Student: The target is a DUF1330 domain-containing protein with this sequence: MPKGYIIGHITVNDPEAYKEYIERDTPILLSHGARPIVRGGKAEVLEGETFERHVIFEFDSYEAALAAYNDPDYQEVAEIRRRTADSVILVVEGV

The starting minibinder is: SNPMSRETIRWMMRQLRRYRFRLRRNLRRRARRAAAGRGTEEDAEAAEADRQAIRNIRASLRRLRSELQ

Predicted structure:
């Protein structure tokens, strides 16, 4: 069964407030079976313009990744991210 | 594979326990509202979602504990 991924590209504007988001979003994602593969690791932009921080969470399926994103508890916490960072968040199916 | 460090696993388990504590607190608060005649349909739906989330947290904690073995 193909895995599903939440991929986030983020530039943090308010680091202290953003820390609260990380502490609160992580257990929600884990409760949906998320496995962190990339969480703000070293990154270099080789072409184009993009964000400063990158995250990838693996899930057992595309649908599981979407369910985690659409969880009302997660969406409440995501408002902290929206106020404190610029971001692009997407869900992608793997092979 | 690339297994997580023991430190990261322990941190994740701490966050899961904190979240479970908050969900349990919310469930008690909603139960008190219902007992006082102030419960709503929204409260009941949120309570069921919280109970499911607690079940999922237990499964996640079991999986993380096995990775520490």
């Amino acid at each position: 069964m193909p895995k599903g991924y939440i991929i986030g590209h983020i530039t943090v504007n308010d680091p202290e407030a953003y820390k609260e988001y990380i502490e609160r979003d992580t257990p929600i994602l884990l409760s949906h079976g998320a496995r962190p593969i990339v969480r703000g690791g070293k990154a270099e932009v080789l072409e184009g313009e993009t964000f400063e921080r990158h995250v990838i969470f693996e899930f057992d399926s595309y649908e599981a990744a979407l369910a985690a994103y659409n969880d009302p508890d997660y969406q409440e916490v995501a408002e902290i991210r929206r106020r404190t960072a610029d971001s692009v968040i997407l869900v992608v199916e793997g092979v | 594979s690339n297994p997580m460090s023991r430190e990261t696993i322990r941190w994740m388990m701490r966050q899961l326990r904190r979240y479970r504590f908050r969900l349990r607190r919310n469930l008690r608060r909603r139960a008190r509202r219902a007992a006082a005649g102030r419960g709503t349909e929204e409260d009941a739906e949120a309570a069921e979602a919280d109970r499911q989330a607690i079940r999922n947290i237990r499964a996640s904690l079991r999986r993380l504990r096995s990775e520490l073995q």

Where do they meet?

Tutor: The binder's first helix lays Trp11, Met12, Gln15, Leu16 and Tyr19 against a helical stretch of the target that includes Thr26, Pro27, Ile28 and Leu30. Its second helix reaches target Leu30 and Ser31, and its loop residue Met4 touches target Pro36. All structures and outcomes here are computed, with no experimental check.

Student: Would Leu16→Ile with Asn56→Glu be a predicted step backward?

Tutor: Yes, predicted binding worsens. Leu16 packs on target Pro27 and Leu30, and Asn56 on target Ser31, but the variant has no reliable placement. Branching near the backbone or the added charge could be responsible.

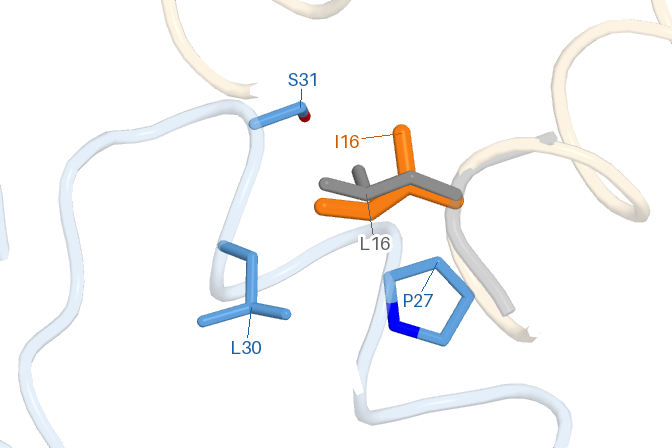
Leu16→Ile, overlaid on the earlier pose near target Pro27, Leu30 and Ser31, with the old side chain gray, the new orange and target residues blue. In every panel, a dashed line is a polar contact in that particular model; the text goes by what most predictions agree on, which may be fewer bonds.

Student: Is modelled binding enhanced by Tyr19→Val with Arg22→Glu?

Tutor: No, it is diminished, and the pose becomes uncertain. Tyr19 rests on target Pro27 and Ile28 and hydrogen-bonds to target Asp73. Losing that reach may outweigh any relief of the repulsion between Arg22 and target Arg24.

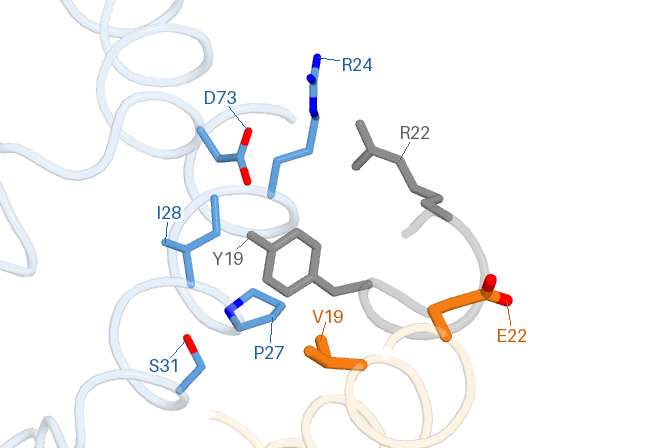
Tyr19→Val and Arg22→Glu with target Arg24, Pro27, Ile28 and Asp73.

Student: Up, down or flat: what is predicted for Gln15→Glu with Leu23→Ile?

Tutor: Flat. Gln15 packs on target Pro27, which glutamate only grazes, and position 23 loses its faint touch on target Asp73. The binder shifts, and gains such as Tyr19 on target Ser31 may offset losses such as Met4 on target Pro36.

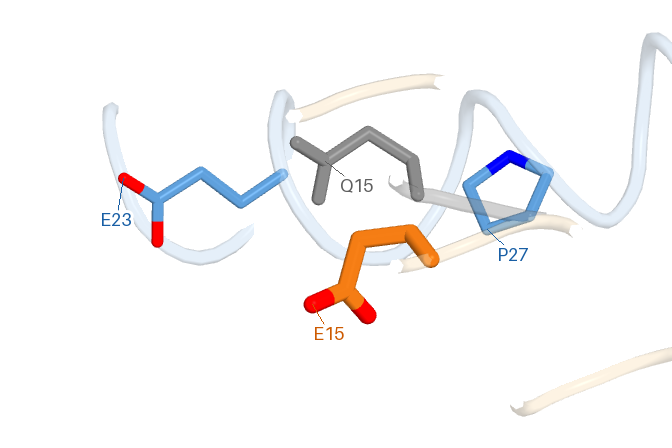
Gln15→Glu with target Glu23 and Pro27.

Student: Is Gln15→Lys expected to set the binder back?

Tutor: Yes, predicted binding weakens, with no dependable pose. A long, positive side chain may suit target Pro27 less well than glutamine's neutral amide, though that is only an inference.

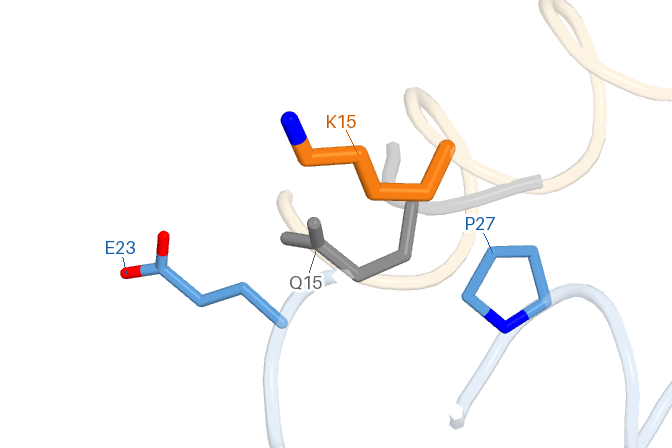
Gln15→Lys with target Glu23 and Pro27.

Student: Does Met12→Trp enhance predicted binding?

Tutor: No, it diminishes it. Flexible methionine lies against target Leu30 and Pro36, whereas the tryptophan variant cannot be placed with confidence. Its rigid double ring may be too bulky.

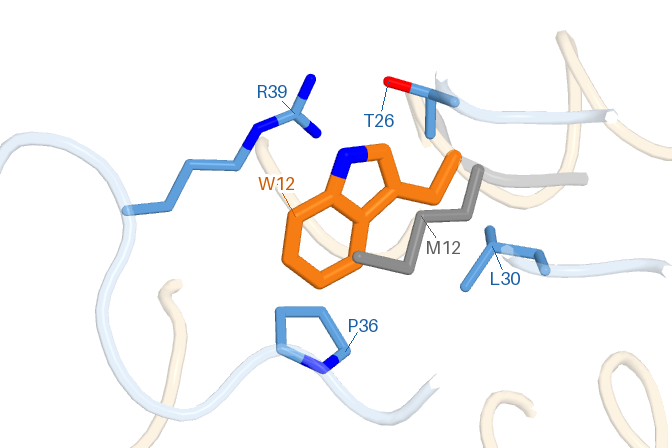
Met12→Trp with target Thr26, Leu30, Pro36 and Arg39.

Student: Does Tyr19→Phe send computed binding up, down or neither?

Tutor: Down, and the pose is unclear. Phenylalanine keeps the ring but lacks the hydroxyl that bonds to target Asp73, so that bond may help position the ring.

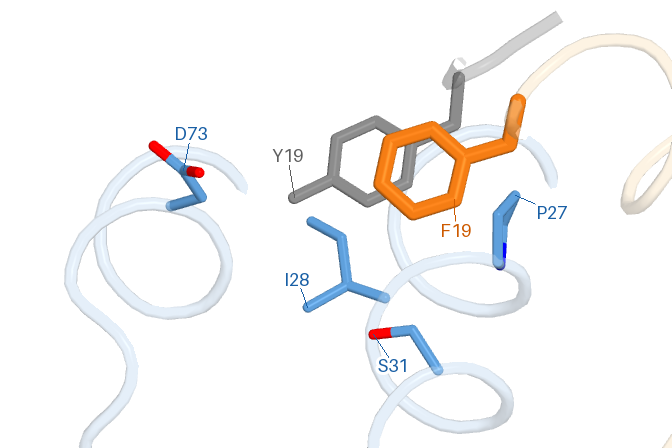
Tyr19→Phe with target Pro27, Ile28, Ser31 and Asp73.

Student: Would Leu16→Asn with Leu23→Ile be a step backward in the predictions?

Tutor: Yes, a large one, leaving no trustworthy pose. Leu23→Ile appears earlier in a neutral pair, so suspicion falls on polar asparagine replacing leucine against nonpolar target Pro27 and Leu30. Neither substitution is isolated, however.

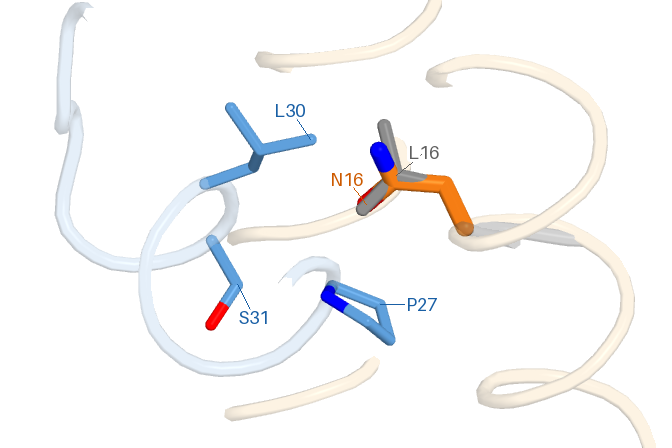
Leu16→Asn, overlaid on the earlier pose near target Pro27, Leu30 and Ser31.

Student: Is binding predicted to be enhanced by Met12→Phe?

Tutor: No, diminished, again without a settled pose. Both aromatics fare badly here, suggesting that the space beside target Leu30 and Pro36 prefers a slim, bendable chain.

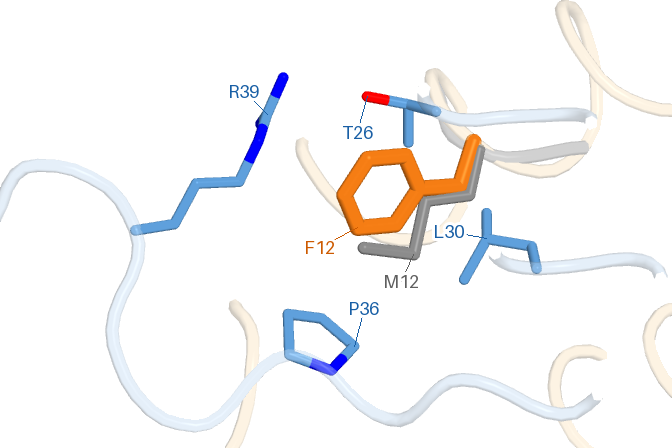
Met12→Phe with target Thr26, Leu30, Pro36 and Arg39.

Student: Up, down or flat for modelled binding with Tyr19→Trp and Arg63→Leu?

Tutor: Sharply down, with no credible placement. Tryptophan may crowd target Pro27 and Ile28, and it lacks tyrosine's hydroxyl. Arg63 only brushes target Leu30 and Gly33, but its replacement may contribute too.

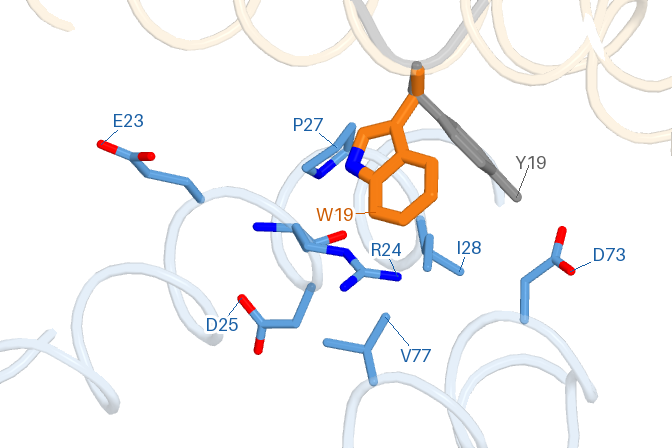
Tyr19→Trp, overlaid on the earlier pose near target Pro27, Ile28 and Asp73.

Student: Would Tyr19→His cost the binder ground?

Tutor: Yes, predicted binding worsens and the pose is in doubt. Histidine can hydrogen-bond, but it may be too short to reach target Asp73 while covering target Pro27 and Ile28.

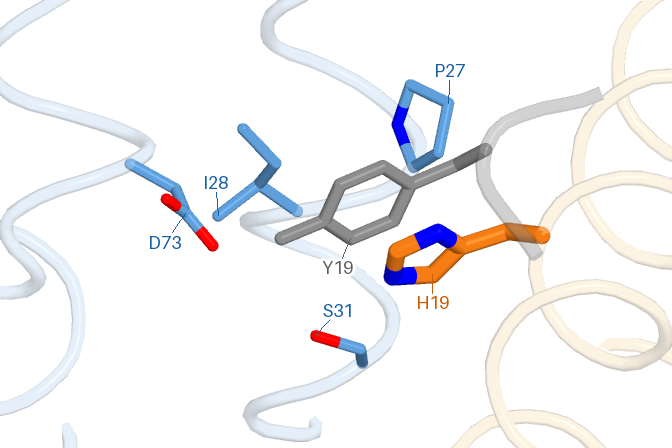
Tyr19→His with target Pro27, Ile28, Ser31 and Asp73.

Student: Does Tyr19→Met enhance computed binding?

Tutor: No, it is essentially unaltered. Methionine gives up target Ile28 and Asp73 but packs on target Pro27 and Ser31 as the binder shifts. So the hydrogen bond is not indispensable: a flexible chain can apparently find another fit that the substitute rings cannot.

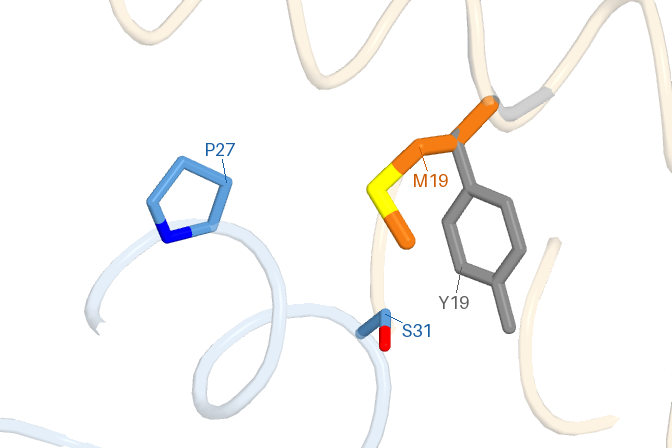
Tyr19→Met with target Pro27 and Ser31, the old binder overlaid on the new pose.

Student: Which way does Leu23→Arg move predicted binding: up, down or flat?

Tutor: Flat. Arginine turns a glancing contact into a salt bridge with target Asp73, while Met12 trades target Pro36 for Thr26. Pairing charges may gain little when both must shed water. The starting sequence remains the working design.

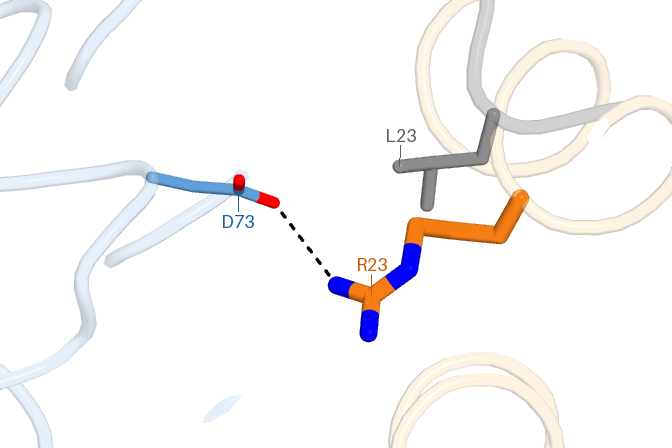
Leu23→Arg with target Asp73.

Student: Would Met4→Tyr with Arg17→Glu be a modelled step backward?

Tutor: No, a step forward, and this becomes the working design. Tyr4 still packs on target Pro36 and adds a hydrogen bond to its backbone, though Met12 loses touch with that proline. Position 17 has no steady target contact either way. The new bond is a plausible cause, but the charge reversal could also matter.

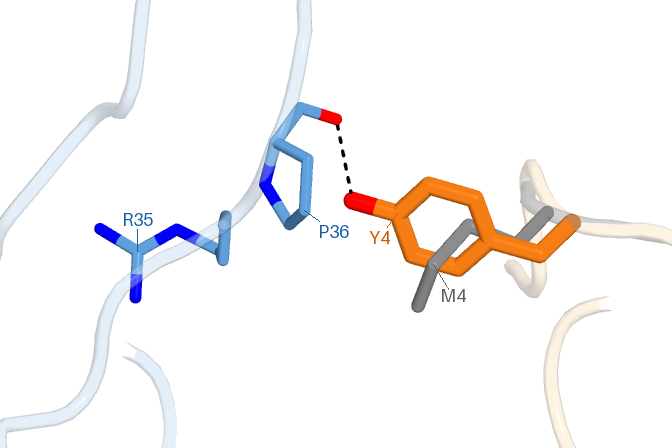
Met4→Tyr with target Arg35 and Pro36.

Student: Is predicted binding enhanced by adding Ala49→His?

Tutor: Yes, enhanced, so it joins the working design. Alanine makes no lasting contact, whereas histidine reaches from the second helix to pack on target Asp71, Pro72 and Asp73, hydrogen-bonding to Asp71. That extra foothold seems to outweigh Trp11 leaving target Ile22.

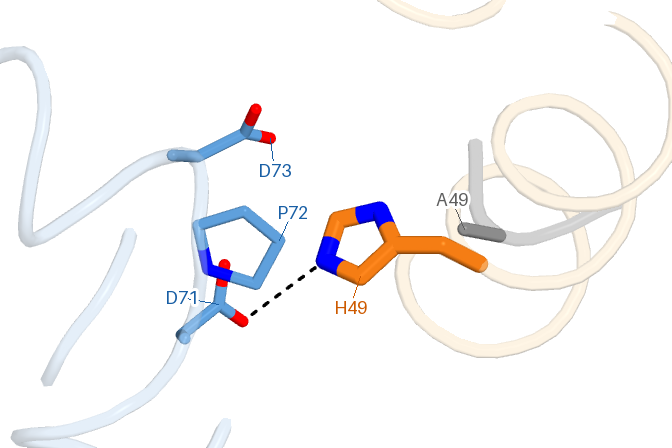
Ala49→His with target Asp71, Pro72 and Asp73.

Student: Up, down or flat: what does His49→Glu do to expected binding?

Tutor: Down, by a lot. Glutamate keeps only the contact with target Pro72 and loses the hydrogen bond. The two neighbouring target aspartates probably repel its negative charge. His49 stays.

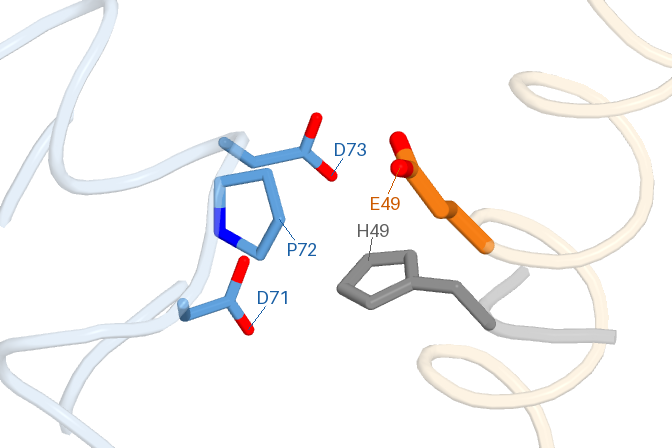
His49→Glu with target Asp71, Pro72 and Asp73.

Student: Would Ser60→Gln be a predicted step backward?

Tutor: No, a large step forward, and it is kept. Serine hydrogen-bonds to the backbone of target Leu30, while the longer glutamine packs on target Ser31 and Gly33 instead. Elsewhere, Tyr4 gains target Arg35, Trp11 gains target Arg39 and Gln15 gains target Leu30, while a few contacts lapse, including Leu16 on target Pro27. Better overall seating may explain the gain.

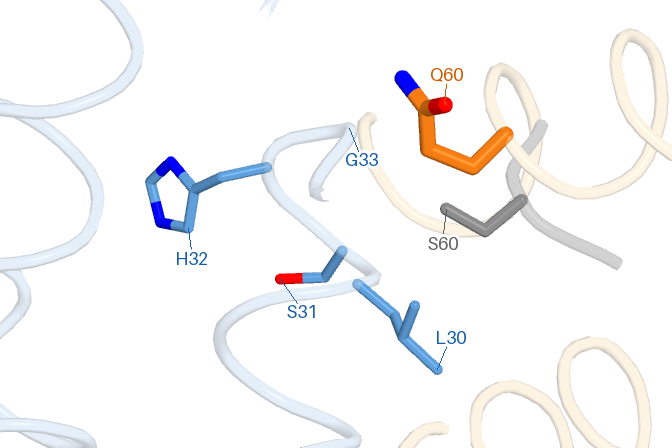
Ser60→Gln with target Leu30, Ser31, His32 and Gly33.

Student: Which design comes out best?

Tutor: The one carrying Met4→Tyr, Arg17→Glu, Ala49→His and Ser60→Gln. It has a confidently modelled interface and is predicted to bind far better than the start.

Its sequence is: SNPYSRETIRWMMRQLERYRFRLRRNLRRRARRAAAGRGTEEDAEAAEHDRQAIRNIRAQLRRLRSELQ

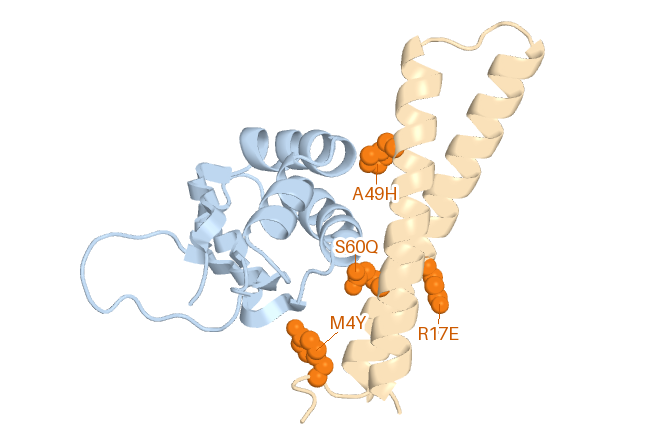
The final complex, with the target pale blue, the binder pale orange and the side chains that differ from the start as orange spheres.

Student: So what does this target want from a binder?

Tutor: The predictions favor keeping the first helix's face against the target's Thr26 to Ser31 stretch: Trp11, slim Met12, neutral Gln15, nonpolar Leu16 and Tyr19, with methionine a tolerated alternative at 19.

Around that core, they favor histidine at 49 for the acidic patch at target Asp71 and Asp73, and glutamine at 60 over target Ser31 and Gly33. Tyrosine at 4 bonds to the backbone of target Pro36, though its benefit is seen only together with Glu17. In the final model, binder Arg63 and Glu67 also form salt bridges with target Asp60 and Arg35, respectively.

The predictions disfavor bulky aromatics at 12, lysine at 15, other rings at 19 and glutamate at 49. They also advise caution in replacing Leu16, although it changes only in pairs.